The target is a blue (type 1) copper domain-containing protein from a Pseudonocardiales bacterium.

Target sequence: MAADGISTRSMIQRIRPGSAASTSSPAGHQVAVQMTDFHLALSDQPLTPGTYTFAAINAGHDEHAIEIDGPGVSDLRTPGVVQPGQSASLTVTLQPGTYDIYCPVGDHRAMGMEVHFTVNNAGNSAPGSGGATGGY

The site combines a short helical stretch (H108 to M111), strand residues T36, H39 and E114, and loop residues D37, F38, H61, D62, D107 and G112. It offers the nonpolar side chains of F38, A110 and M111 alongside several acidic ones.

The starting design is a 67-residue minibinder: SEYEEIAYRMMKRVLRLMERGDFDRAIRIVERAMRFFRAVGSEEGRELLRRAERPYRLVLERRRRAQ

Folding the sequences together gives this model.
Amino acid sequence: MAADGISTRSMIQRIRPGSAASTSSPAGHQVAVQMTDFHLALSDQPLTPGTYTFAAINAGHDEHAIEIDGPGVSDLRTPGVVQPGQSASLTVTLQPGTYDIYCPVGDHRAMGMEVHFTVNNAGNSAPGSGGATGGY
Amino acid sequence: SEYEEIAYRMMKRVLRLMERGDFDRAIRIVERAMRFFRAVGSEEGRELLRRAERPYRLVLERRRRAQ
Repeated sequence: MAADGISTRSMIQRIRPGSAASTSSPAGHQVAVQMTDFHLALSDQPLTPGTYTFAAINAGHDEHAIEIDGPGVSDLRTPGVVQPGQSASLTVTLQPGTYDIYCPVGDHRAMGMEVHFTVNNAGNSAPGSGGATGGY
Repeated sequence: SEYEEIAYRMMKRVLRLMERGDFDRAIRIVERAMRFFRAVGSEEGRELLRRAERPYRLVLERRRRAQ
């Protein structure tokens, strides 16, 4: 259920550039983060600056969380832990630069729960790399 | 899936062994997991094999540091 009460900032939401009114997005860009034991996958890599909501879904067997670090953010994380089958979200405004999203629980980051991505200014975006983006 | 459950159990054991400093046993478990996933022969098996690379490197690095 996508209730309007999810975010008190629904009045300042932005539609994705180049997408003609296909749906009303409450917080700009939406990215799903699939958490498994022990891997993270983003549904979409953020490419341009803006406000992003990362919806972390725990499809694994262990408890997990996400934390993000990069320009303008330091160790911003989902509160507590996300139990198997549960979800939590994290809203952050991204600037140009390199960001890390990872699981801060125990050694899960080192086990492979980490994704790097790079945000570029509009017009300088390169096609997303099909190779490793770090975090082996 | 059944393979994801197996992978979880094996990798959780690796984590516990590393916490105790038993890196040799942890390495053997990761190597066993990699052989098992390779033998599965499906896309899921190949993905789980790929994911095992990080734990493998981690245990090797921690053993080296402990020496």

Its first helix faces the site with Y8, M11, K12 and L15, and its third with R51, R54, P55, L58 and R62. All structures and binding effects here are computed predictions, not measurements, and may be mistaken. Each variant is made from, and compared with, the best design so far.

## Variant 1: Positions 51, 54 and 58

With R51Q, R54Q and L58I, predicted affinity is far lower. Originally, binder R51 hydrogen-bonds to target T36, R54 forms a salt bridge with E114 and hydrogen-bonds to the backbone of R109 and A110, and L58 rests against A110 and M111. The variant has no reliable placement on the target. Lost charge or the altered shape at 58 could be responsible.

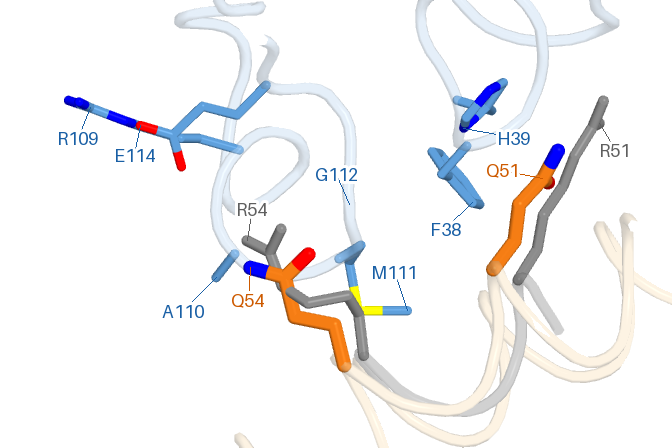
R54Q and R51Q near target H39, R109, A110 and E114, with old side chains gray, new ones orange and target residues blue. Throughout, dashed lines are the polar contacts of just the one model drawn; the description keeps to bonds found in a majority of the models.

## Variant 2: Positions 5, 15 and 54

E5G, L15E and R54W give much lower predicted affinity. No dependable binding arrangement emerges, and each substitution is suspect. Glycine can loosen the first helix, glutamate puts a charge where L15 meets target F38 and M111, and tryptophan cannot form a salt bridge with E114.

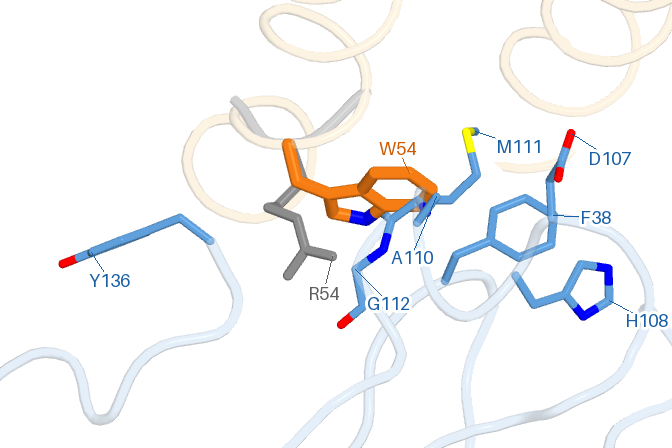
R54W near target A110, M111, G112 and Y136, with the variant overlaid on the earlier design's pose.

## Variant 3: Position 54

R54K leaves predicted affinity about the same, and arginine stays. The lysine touches target G112 but lacks arginine's backbone hydrogen bonds and its salt bridge to E114. Those particular bonds therefore seem dispensable, at least while the position keeps a positive charge.

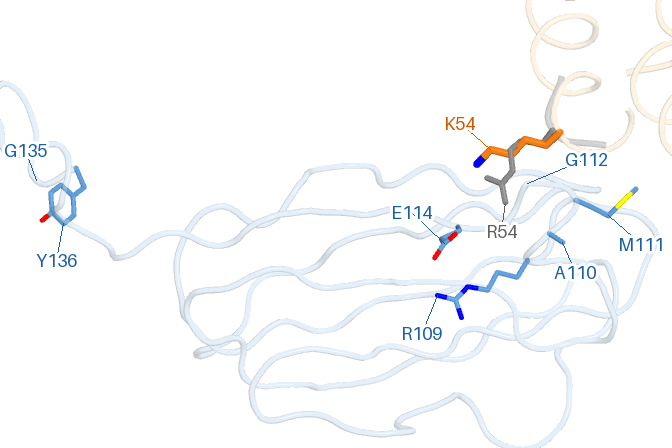
R54K beside target R109, A110, G112 and E114.

## Variant 4: Positions 4, 5 and 62

Predicted affinity is far lower with E4L, E5Q and R62N. Binder E4 and E5 only graze target H61, whereas R62 forms a salt bridge with D107 that short, neutral asparagine cannot make. That loss is a plausible cause, but the new interface is too uncertain to inspect.

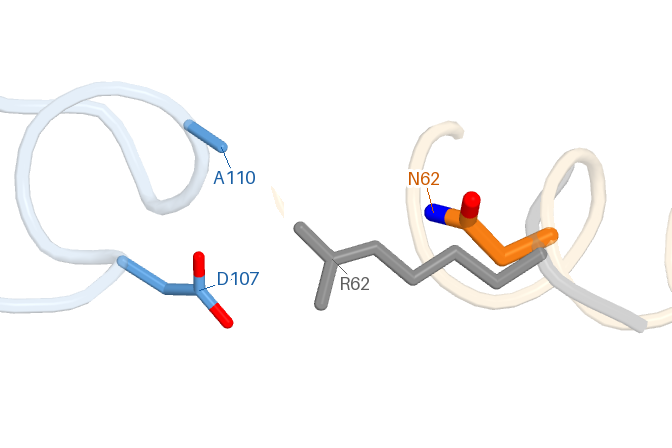
R62N near target D107 and A110, with the variant overlaid on the earlier design's pose.

## Variant 5: Position 62

R62Y alone makes predicted affinity much lower. Tyrosine can donate a hydrogen bond, but it has neither the charge nor the flexibility with which arginine meets target D107. The binder no longer settles convincingly on the site.

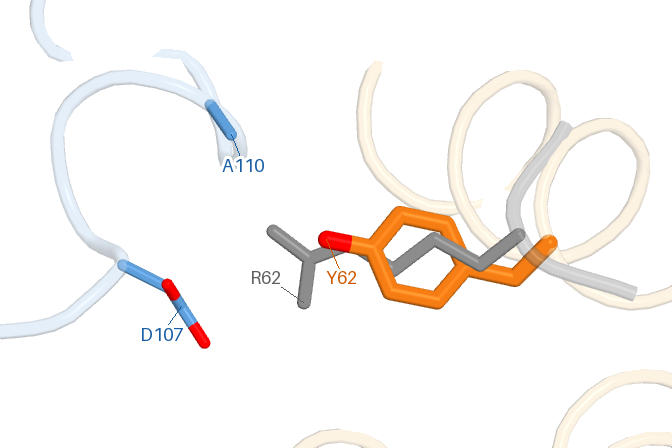
R62Y near target D107 and A110.

## Variant 6: Position 62

With R62Q, predicted affinity is far lower, and the binder's placement is uncertain. Glutamine is polar and flexible but uncharged. All the neutral replacements tried here fare poorly, which suggests that this design relies on a positive charge near target D107.

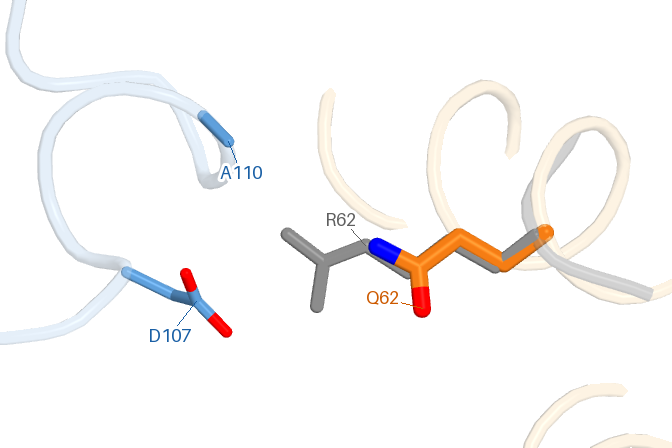
R62Q near target D107 and A110, with the variant overlaid on the earlier design's pose.

## Variant 7: Position 12

K12M results in much lower predicted affinity. Lysine on the binder's first helix forms a salt bridge with target D62, while methionine lies against F38 instead. The added nonpolar contact apparently cannot make up for leaving that aspartate without its charged partner.

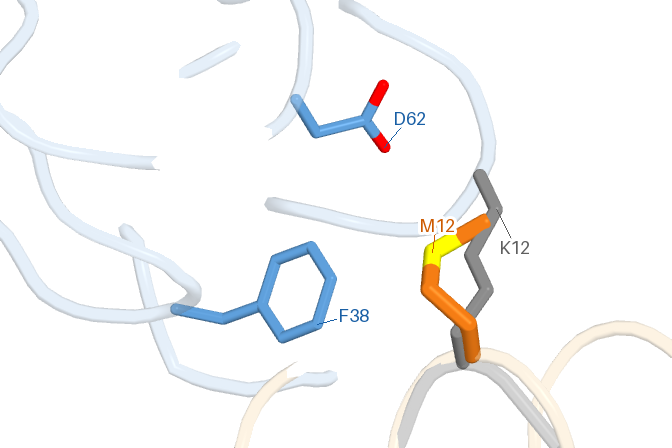
K12M beside target F38 and D62.

## Variant 8: Position 58

Predicted affinity is higher with L58F, which becomes the best design so far. Like leucine, phenylalanine covers target A110 and M111, and its broader ring also reaches D107, probably filling this surface more completely.

Elsewhere, binder Y8 gains a hydrogen bond to target D62, and K12 sits more closely against the same residue. The salt bridge from R62 to D107 disappears, so that exact pairing is not essential, even if the arginine's charge may still help.

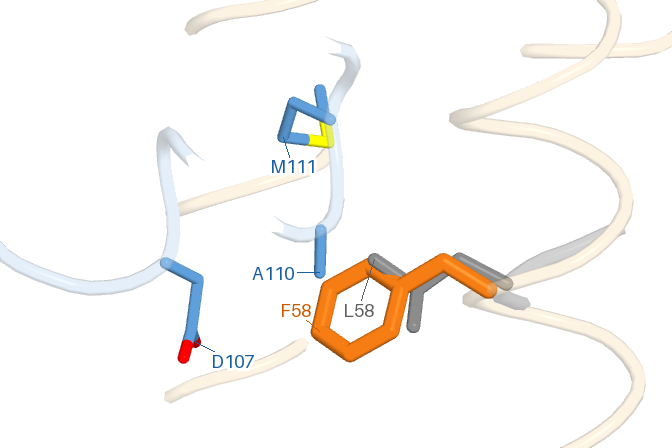
L58F beside target D107, A110 and M111.

## Variant 9: Positions 7, 18 and 23

A7Y, M18V and F23Y together give higher predicted affinity, and all three join L58F in the best design so far. None of the old residues contacts the target consistently. Now Y7 brushes target D37 and F38, V18 grazes D107, and Y23, on the second helix, still has no lasting contact.

Binder R62 regains its salt bridge with D107, while E5 and Y8 lose hydrogen bonds to target H61 and D62, and K12 eases away from D62. These contacts do not clearly explain the gain, and no one substitution can be credited.

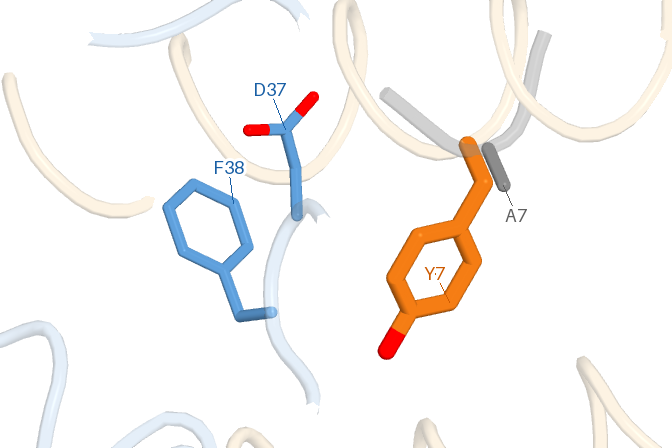
A7Y beside target D37 and F38.

## Variant 10: Positions 8, 54 and 55

For Y8W, R54V and P55R, predicted affinity is far lower. No trustworthy interface remains. Tryptophan may be too bulky where Y8 fits against target D37, F38, H61 and D62. Valine also removes the charge facing E114, and arginine puts a long, charged chain where proline meets M111.

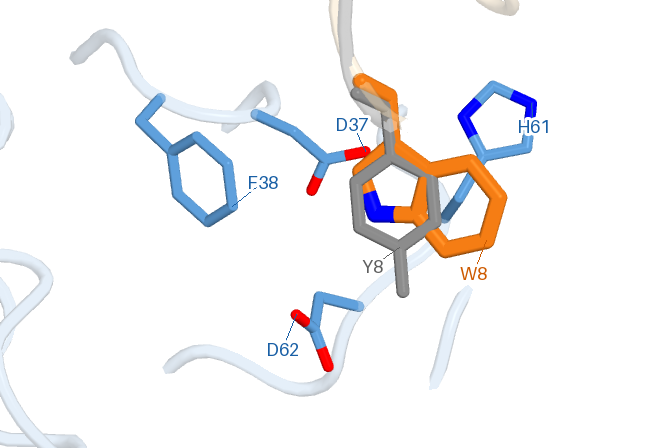
Y8W among target D37, F38, H61 and D62.

## Variant 11: Positions 15, 51 and 54

L15K, R51H and R54Q leave predicted affinity much lower. K15 hydrogen-bonds to target H108 and still touches M111, but gives up leucine's contact with F38. H51 keeps the contact with target H39. Q54 touches G112 without arginine's bonds to R109 and E114, and binder R62 loses its salt bridge. The new hydrogen bond seems poor compensation for these combined losses.

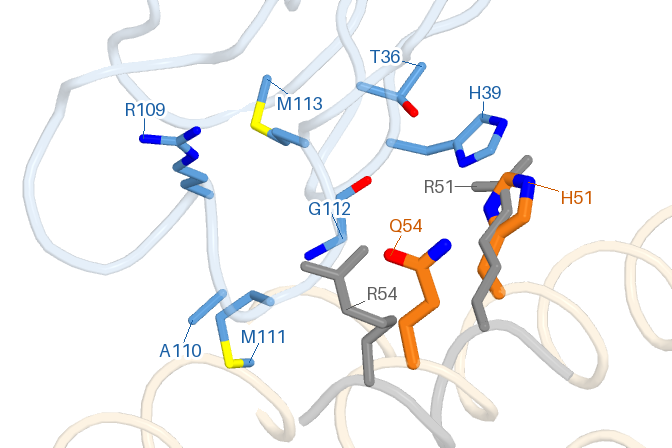
R54Q and R51H near target T36, H39, R109 and G112.

## Variant 12: Position 15

Predicted affinity is lower with L15V. Leucine spans target F38 and M111, whereas the shorter valine reaches only M111. Binder E19 also comes close to the like-charged target D107, and R62 loses its bridge to that aspartate. Nonpolar character alone appears insufficient here, with reach mattering too.

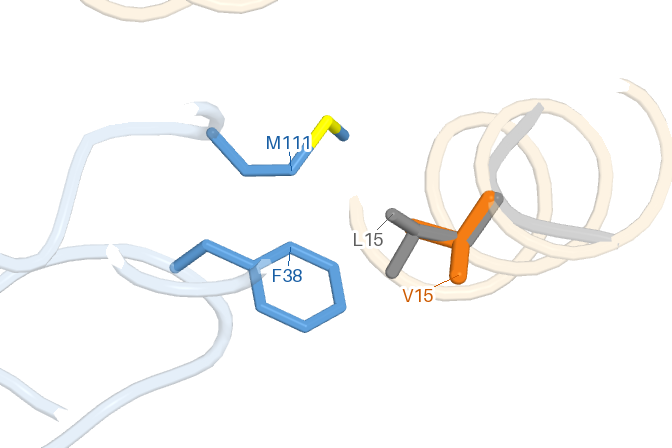
L15V beside target F38 and M111, with the old binder overlaid on the new pose.

## Variant 13: Position 11

M11K makes predicted affinity far lower, and the variant finds no convincing position on the target. Methionine nestles against target F38 and M111. Lysine is similarly long and flexible, but burying its charged tip against those nonpolar side chains is probably costly.

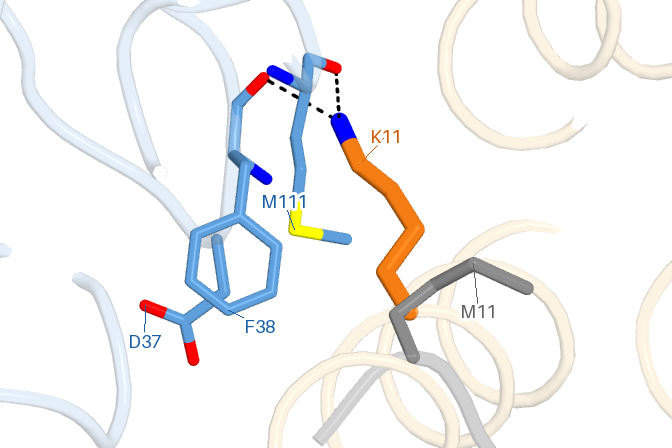
M11K near target D37, F38 and M111.

## Variant 14: Position 5

With E5L, predicted affinity is essentially unchanged, and the substitution is not kept. Glutamate only skims target H61, while leucine rests against it more fully. This position at the edge of the interface seems to accept either chemistry, and the extra contact brings no evident benefit.

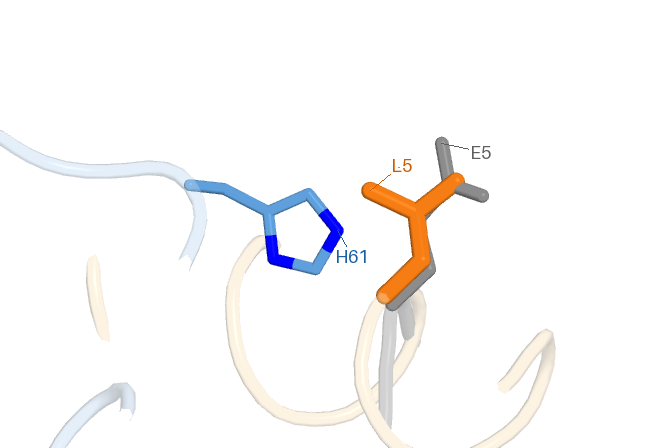
E5L beside target H61.

## Variant 15: Positions 7, 15 and 55

Y7K, L15I and P55M produce much lower predicted affinity. The new contacts cannot be read with confidence. Lysine removes the ring near target D37 and F38, isoleucine branches closer to the backbone than leucine and may fit F38 and M111 less well, and methionine needs more room than proline. Their effects cannot be separated.

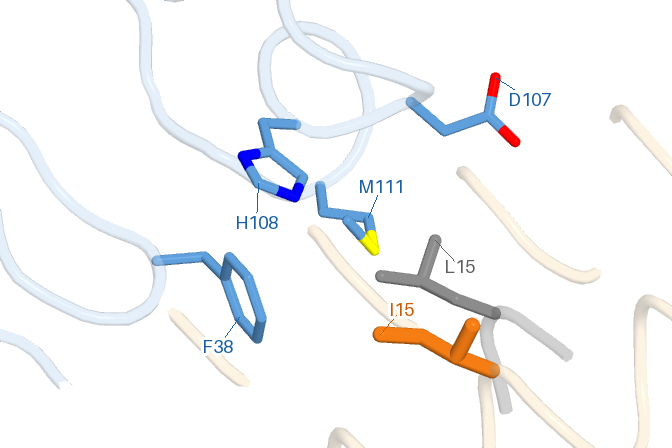
L15I near target F38, D107, H108 and M111.

## Variant 16: Position 55

Predicted affinity is far lower with P55F. Proline touches target M111, and phenylalanine reaches both M111 and F38. However, binder M11 loses M111, L15 loses F38, and R54 loses its hydrogen bond to the R109 backbone. New hydrogen bonds from binder E5, Y8 and R51 to target H61, D62 and T36 do not offset this. The large ring probably crowds its neighbors off the nonpolar patch.

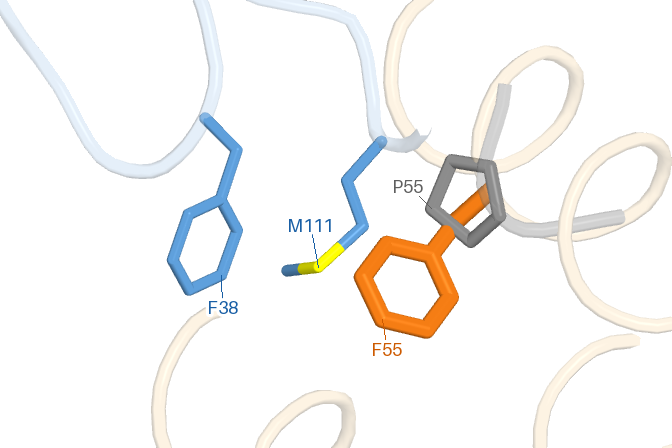
P55F beside target F38 and M111, with the old binder overlaid on the new pose.

## Variant 17: Positions 8, 55 and 58

With Y8H, P55V and F58Y, predicted affinity is much lower. H8 keeps target D37 and H61 but loses F38 and D62. V55 still touches M111, and Y58 retains phenylalanine's contacts while adding a hydrogen bond to D107. The smaller ring at 8 is a plausible cause, although replacing proline may also change the shape of the third helix.

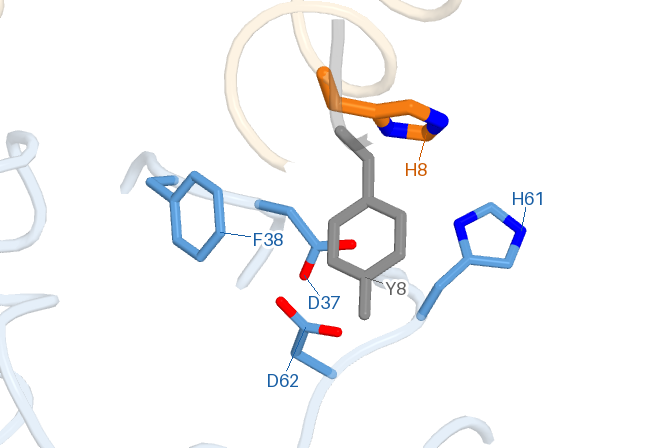
Y8H among target D37, F38, H61 and D62.

## What the target wants

The best design overall is variant 9, carrying A7Y, M18V, F23Y and L58F. Its predicted affinity is far higher than the starting design's, and its interface is modelled with confidence.

Final sequence: SEYEEIYYRMMKRVLRLVERGDYDRAIRIVERAMRFFRAVGSEEGRELLRRAERPYRFVLERRRRAQ

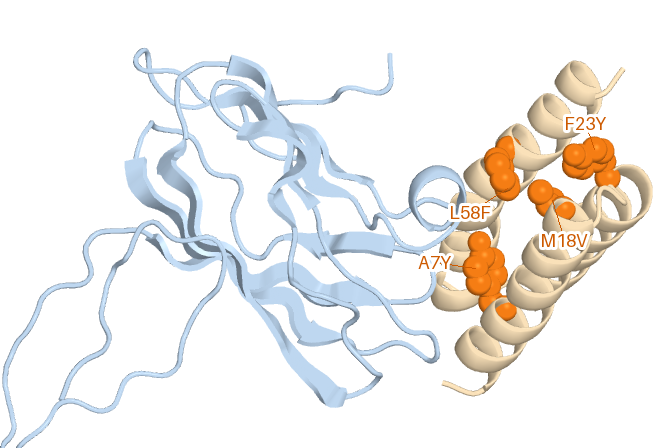
The final complex, with the target pale blue, the binder pale orange and side chains that differ from the start as orange spheres.

The predictions favor close nonpolar coverage of target F38, A110 and M111. On the binder, that means methionine at 11, leucine at 15, compact proline at 55 and phenylalanine at 58. Tyrosine at 8 extends the contact across target D37, H61 and D62, though it is never changed alone.

Around this patch, they favor positive charges facing the target's acids: K12 toward D62, R62 toward D107, and arginine or lysine at 54, on the E114 side. The evidence is firmest for 12 and 62, since neutral residues at 54 appear only in combinations. R51 touches target H39, but its own importance is untested. Position 5 is tolerant, and Y7, V18 and Y23 are supported only as a group.

The changes to avoid, by these predictions, are neutralizing 12 or 62, putting a charge into the nonpolar patch, shortening 15 and placing a bulky ring at 55. An added contact is worth little if it displaces the residues that already fit.